User: The target is a response regulator receiver protein from Burkholderiaceae: MTSDRHSRRCHPWTERKVQADSSRLHVLVVDDNINAAQALAAYLSFEGMECRLAYGGAEAIRMGTDWNPDVIIMDISMPECNGFQAALALRHDERTSPIAIIAFTALDESEVRRHLTNHEFDGYCQKGQEPAHLTALITRLAQTNGGVSALRS

The starting design is a 92-residue minibinder: SFEEFLKQVAQAMWEYARFMSGDDEGVSKEEFLEEFEESAESYRGESDSEEGEELIEKVRKLYSADEEESKKIFKELVEMLREFLRALRRRR

Folding the sequences together gives this model.
């Protein structure tokens, strides 16, 4: 019996539960592939989230402070300032250390863990999974007031 | 629903961007297009809209066109989805 390994490569690593200040979760999508970031942000927006984009690690750190999202979806393999460096910087700044950060990468989970020095990430989601698995992980690590996304009408 | 189909279109765009970046994790480009075609057929069975048909056709072209044309189509899809999202959120 073949296990559905790929659909289960998207899960939490910590017990973090961020409480959003607004009716929609604020999610920062970080990926130096502009098209991928735009497409994922569109998907998450139709799931009822409020999304902004950063196209590199340095921009992600700045946006963490300036916008203070509830969750950051962090690509790892980025030039100059990679996702490990960005996540670590965010953890070392008290203004951004509470943000839930998800490693979103093609790398295997074991390889990601090998590069960590602390609790940089709250979750892991391997690229190539259906976006619905990422949505589930986001809502596992963060919630809006009342525990339900705003009803659309 | 059209909103649920928009999520499928966004997913198709996301998978395409992944394939073009050289990321071959998960299902193949051909396998994903087959999945999208099933979703599109299901949507057609529930609805008959010009916007839905245009989206279906653009995703098909995105996956079949050469790189130069696909980049143009991708940008068009991004703008279309942004307009639909704004329309949906204006109703709140």
């Amino acid at each position: 019996m073949t296990s559905d390994r790929h659909s289960r490569r998207c899960h939490p690593w910590t017990e973090r539960k961020v409480q959003a200040d607004s009716s929609r979760l604020h999610v920062l999508v970080v990926d130096d592939n502009i098209n991928a970031a735009q497409a994922l942000a569109a998907y998450l927006s139709f799931e009822g989230m409020e999304c902004r984009l950063a196209y590199g690690g340095a921009e992600a750190i700045r946006m963490g402070t300036d916008w203070n999202p509830d969750v950051i979806i962090m690509d790892i393999s980025m030039p100059e300032c990679n996702g490990f460096q960005a996540a670590l910087a965010l953890r070392h700044d008290e203004r951004t250390s509470p943000i839930a950060i998800i490693a979103f990468t093609a790398l295997d989970e074991s390889e990601v863990r090998r590069h960590l020095t602390n609790h940089e990430f709250d979750g892991y989601c391997q690229k190539g999974q259906e976006p619905a698995h990422l949505t589930a992980l986001i809502t596992r690590l963060a919630q809006t007031n009342g525990g339900v996304s705003a009803l659309r009408s | 629903s059209f909103e649920e189909f928009l999520k499928q279109v966004a997913q198709a765009m996301w998978e395409y961007a992944r394939f073009m970046s050289g990321d071959d994790e998960g299902v193949s480009k051909e396998e994903f297009l087959e999945e999208f075609e099933e979703s599109a057929e299901s949507y057609r069975g529930e609805s008959d809209s010009e916007e839905g048909e245009e989206l279906i056709e653009k995703v098909r072209k995105l996956y079949s066109a050469d790189e130069e044309e696909s980049k143009k189509i991708f940008k068009e899809l991004v703008e279309m989805l942004r307009e639909f999202l704004r329309a949906l959120r204006r109703r709140r």

Where does it sit?

Advisor: The structures are modelled rather than measured, so every effect on binding is a prediction. Binder helices 1 and 4 lie against a helical stretch of the target from N35 to E47. Binder L6, K7, L81, L85 and L88 gather around target F46, while binder W14 rests against target A36, L40, F104 and P131. Each trial is compared with the reference, meaning the best design so far.

User: Is A10Y+A17N+R18S+E25Y harmful or helpful to the complex?

Advisor: It is predicted to be very harmful. In the reference, binder A10 fits against target A42 and Y43, and binder A17 against target N35 and A36. Binder R18 leans on target K127, which the binder's loop residue E25 only grazes. The variant has no reliable placement. Enlarging the alanines may crowd the interface, but no single mutation can be blamed.

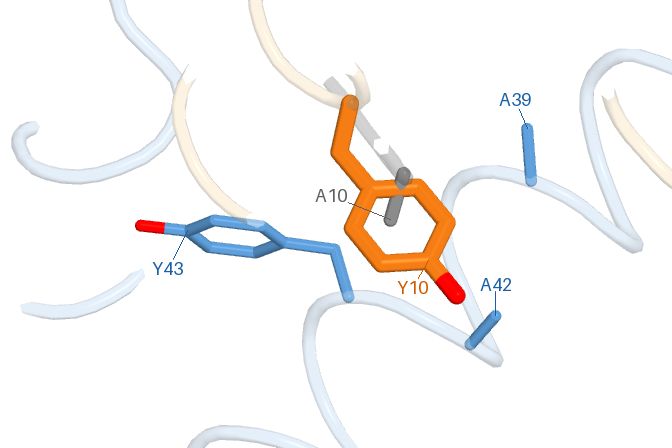
Binder A10Y, with the old side chain gray, the new one orange, and target A39, A42 and Y43 blue. Each close-up shows one of several predicted models, with close polar atoms joined by dashes; the text counts only contacts that most of the models share.

User: Does the F2M variant lose or gain affinity?

Advisor: Neither, by prediction, so the starting design stays. At this position early in helix 1, neither phenylalanine nor methionine keeps in contact with the target.

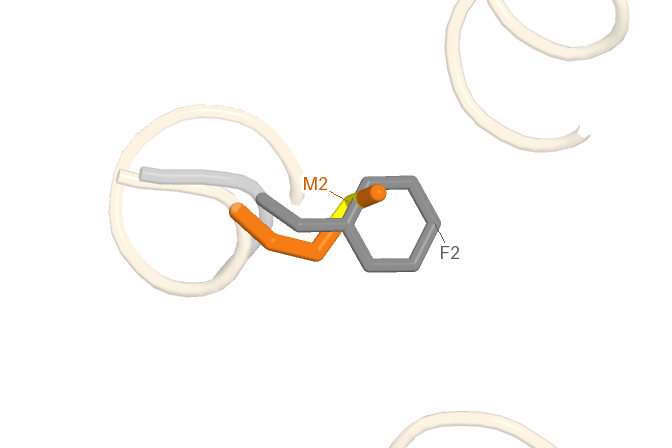
Binder F2M, with no target residue near enough to draw.

User: Imagine a version differing only by K7N+E15D+D23Y+F74Y. How does its affinity compare?

Advisor: Its expected affinity is far lower. Binder K7 in helix 1 lies along target Y43 and F46 and forms a salt bridge with E47, while binder F74 in helix 4 meets target N35. Binder E15 and D23 are peripheral. The variant cannot be placed with confidence, so its contacts offer no explanation.

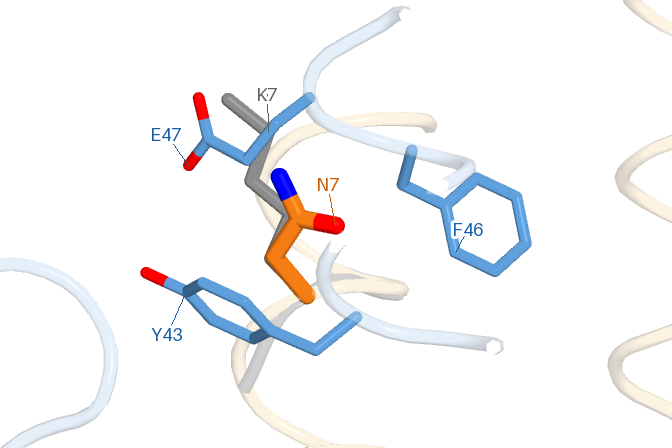
Binder K7N, laid onto the earlier design's pose, with target Y43, F46 and E47.

User: Evaluate the effect of R92E on affinity.

Advisor: Predicted affinity increases, and this becomes the reference. The arginine at the binder's C-terminus puts a positive charge near target R24. Glutamate forms a salt bridge with that residue instead, plausibly relieving a repulsion.

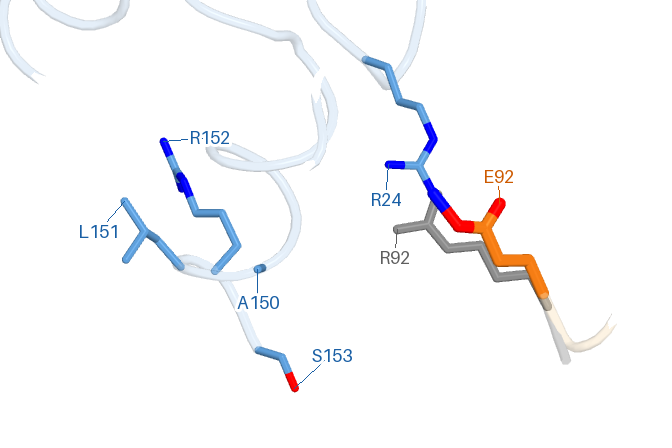
Binder R92E beside target R24, L151, R152 and S153.

User: Does E92W harm or help the complex?

Advisor: Neither; it is computed to be roughly neutral, and E92 stays. Tryptophan gives up the salt bridge to target R24 and finds no lasting contact. This suggests that the earlier gain owes more to removing arginine than to making the bridge.

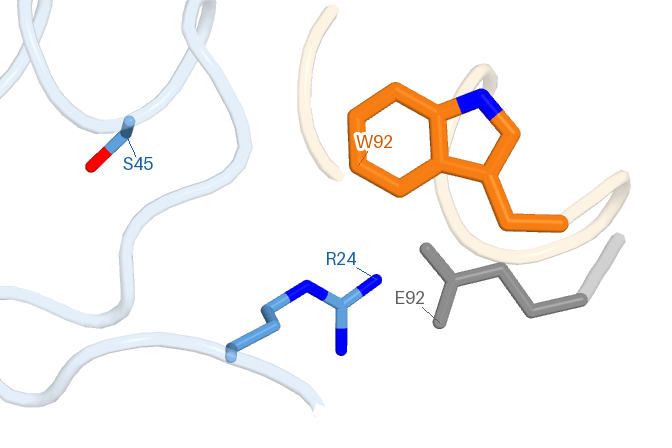
Binder E92W with target R24 and S45.

User: Is affinity lost or gained with A10N?

Advisor: A large loss is predicted. The methyl group of binder A10 tucks against target A42 and Y43, and with asparagine no dependable binding arrangement emerges. A larger, polar group probably lacks both room and hydrogen-bond partners there. Crowding would also fit the earlier variant containing A10Y.

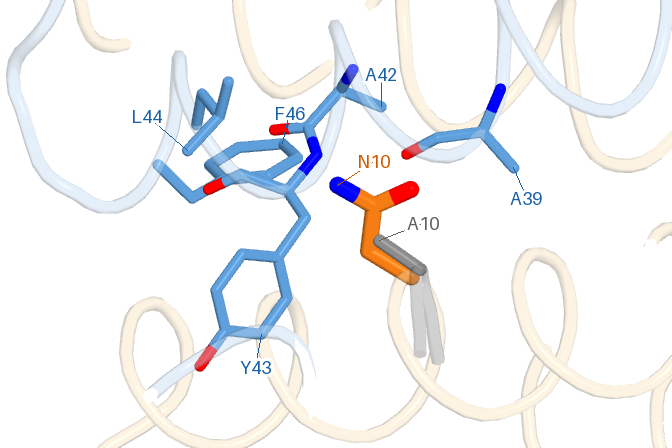
Binder A10N, overlaid on the earlier design's pose, with target A39, A42, Y43 and F46.

User: Suppose the only change is R89F. How does affinity compare?

Advisor: It is modelled as much lower than the reference. Despite lying against the like-charged target R24, binder R89 in helix 4 forms a salt bridge with target E50 and hydrogen bonds to the backbone of target S45 and M49. Phenylalanine can supply neither interaction, which may be why the variant has no convincing placement.

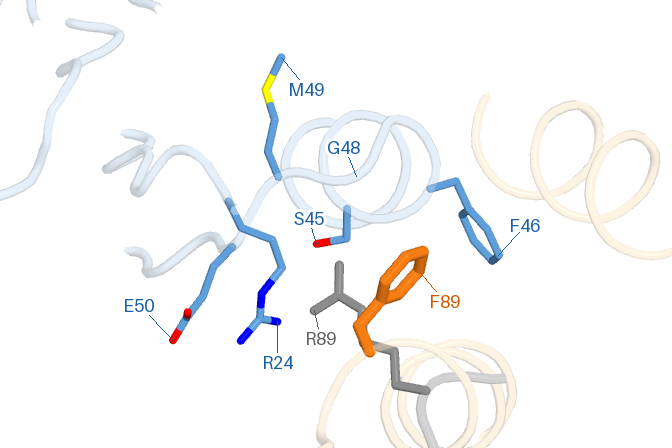
Binder R89F among target R24, S45, M49 and E50.

User: What effect does V78I have on affinity?

Advisor: Computed affinity increases, and V78I joins R92E in the reference. Both side chains rest on target Q38 from helix 4. Isoleucine's extra carbon may fill the space better, though the unchanged partner leaves the cause uncertain.

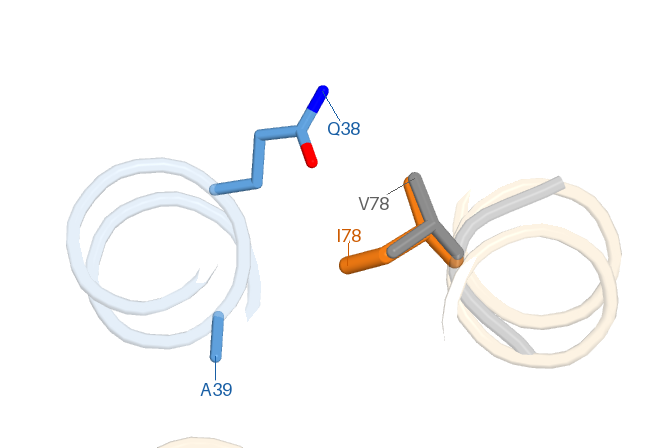
Binder V78I next to target Q38 and A39.

User: Is E3M+F74V+R82H+E92K harmful or helpful?

Advisor: Very harmful, according to the prediction. Binder E3 and R82 only brush the target, whereas binder F74 meets target N35 and binder E92 pairs with target R24. The variant's position is unresolved. Lysine could restore the repulsion and valine could leave a gap, but the trial cannot separate these effects.

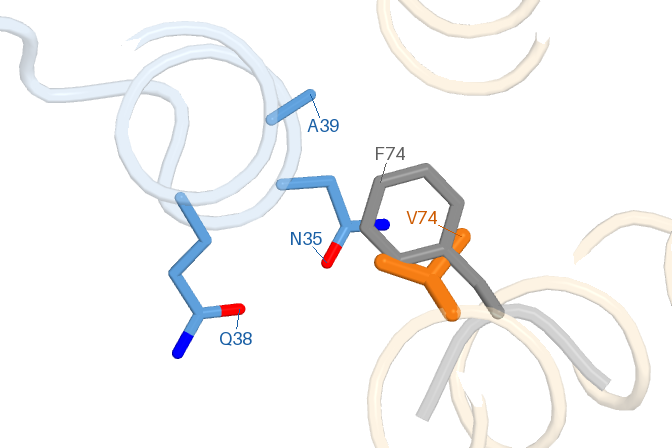
Binder F74V with target N35, Q38 and A39.

User: Does M13H lose or gain affinity against the reference?

Advisor: It is expected to lose a great deal. Binder M13 in helix 1 just skims target A39, and the histidine variant has no trustworthy placement. So light a contact does not explain the loss; perhaps methionine supports the binder's own fold.

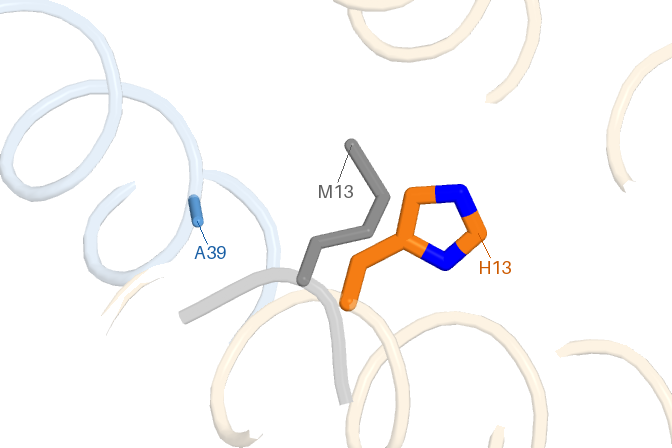
Binder M13H near target A39.

User: Picture the reference with A10G+F74W+R82K+E92D. How does its affinity compare?

Advisor: Predicted affinity is far lower. Binder W74 keeps the contact with target N35, reaches target A39, and hydrogen bonds to target N35 and Q38. However, binder G10 loses alanine's fit against target A42 and Y43, and binder Q11 also leaves Y43. Binder D92 lacks the bridge to target R24, and binder K82 holds no contact. Glycine may also loosen helix 1, but its share of the loss is unknown.

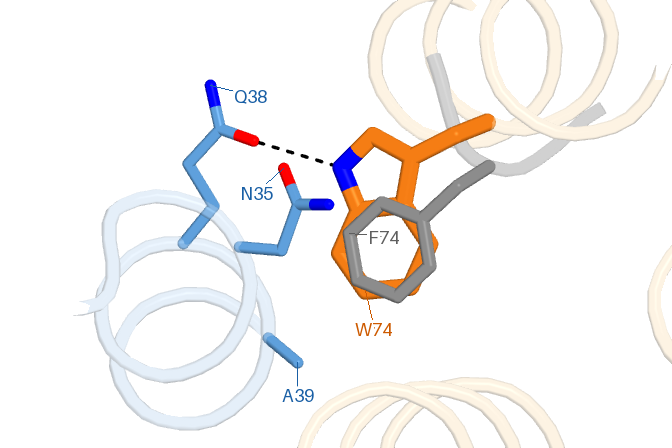
Binder F74W beside target N35, Q38 and A39.

User: Assess the effect of L81W on affinity.

Advisor: Modelled affinity decreases sharply. Binder L81 in helix 4 belongs to the leucine cluster around target F46, and the tryptophan variant cannot be positioned reliably. Its ring system is probably too bulky, even for a hydrophobic patch.

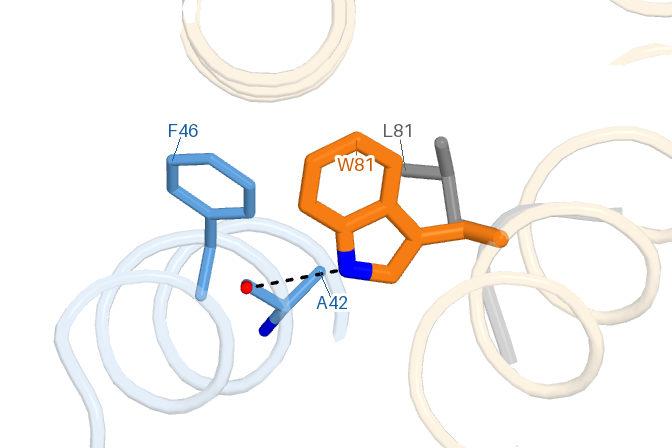
Binder L81W with target A42 and F46.

User: Does E3R+Q11T+R18L+D23E harm or help the complex?

Advisor: It is predicted to help, and all four mutations enter the reference. Where binder E3 only grazes target F46, R3 hydrogen bonds to its backbone and lies against target F46 and L151. Binder T11 keeps target P131 but releases Y43. Binder L18 settles on target K127, which R18 only brushes in the preceding reference.

In the binder's loop, the longer E23 turns a glancing contact into a salt bridge with target K127 and a hydrogen bond to target N33, although it approaches the acidic target D31 and D75. Binder W14 also gains contact with target G128 and Q129. Any of these changes could contribute.

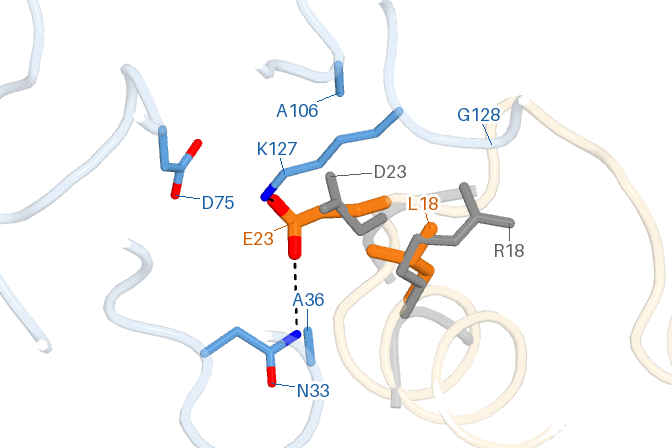
Binder D23E and R18L with target N33, D75, K127 and G128.

User: Does the F74H variant lose or gain affinity?

Advisor: Neither gain nor loss is predicted, so F74 stays. Histidine remains against target N35 and adds hydrogen bonds to target N35 and Q38, while binder W14 loses target Q129. The new bonds may merely repay the cost of taking polar groups out of water.

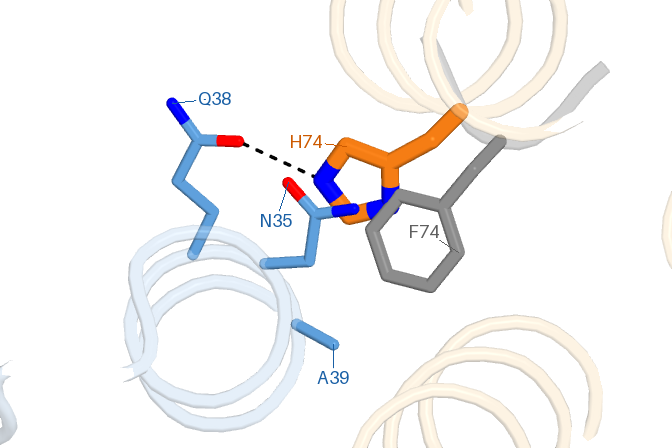
Binder F74H alongside target N35, Q38 and A39.

User: If only E25D differs, how does affinity compare?

Advisor: Expected affinity is comparable, and E25 is kept. This loop glutamate skims target A106, Q126 and K127, while aspartate forms a salt bridge with target R9. That pairing may be too exposed or mobile to add much.

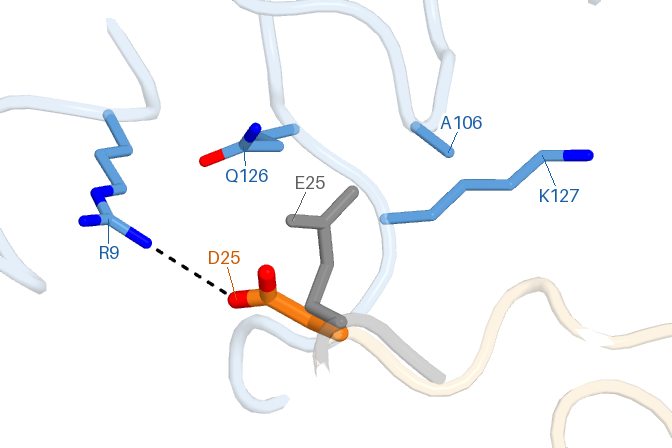
Binder E25D with target R9, A106, Q126 and K127.

User: Evaluate the effect of K7L on affinity.

Advisor: There is no discernible computed effect, so K7 remains. Leucine still lies against target Y43, F46 and E47 but lacks the salt bridge to E47. Nonpolar contact may be what counts here, although binder E15, V27 and F32 gain contacts with target R5 that could mask a loss.

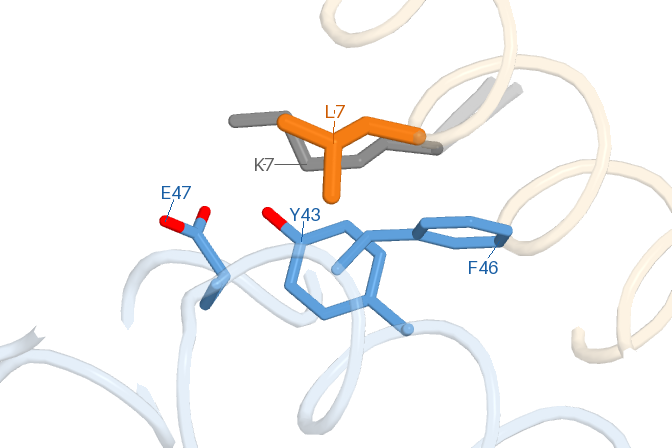
Binder K7L beside target Y43, F46 and E47.

User: Which design is best overall?

Advisor: The one carrying E3R+Q11T+R18L+D23E+V78I+R92E, which has a confidently modelled interface and is predicted to bind far better than the start: SFREFLKQVATAMWEYALFMSGEDEGVSKEEFLEEFEESAESYRGESDSEEGEELIEKVRKLYSADEEESKKIFKELIEMLREFLRALRRRE

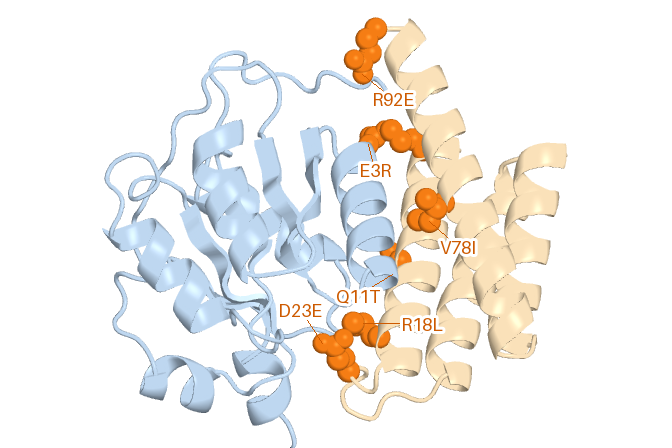
The whole final complex, with the target pale blue, the binder pale orange and the side chains that differ from the start as orange spheres.

User: What does this target want from a binder?

Advisor: The predictions favor a closely fitted nonpolar centre. Binder leucines 6, 81, 85 and 88 surround target F46, a small alanine at binder position 10 meets target A42 and Y43, and isoleucine at 78 suits target Q38. Binder W14 spans the patch around target L40, F104 and P131, though no trial replaces it.

At the edges, they favor binder R89 for target E50 and the nearby backbone, and an acidic or uncharged residue at binder position 92, near target R24. Binder R3, T11, L18 and E23 are supported as a group. Binder position 7 accepts lysine or leucine, and 74 accepts phenylalanine or histidine.

In the binder, they argue against asparagine at 10, histidine at 13, tryptophan at 81, phenylalanine at 89 and a positive charge at 92. An added hydrogen bond or salt bridge does not by itself ensure higher predicted affinity.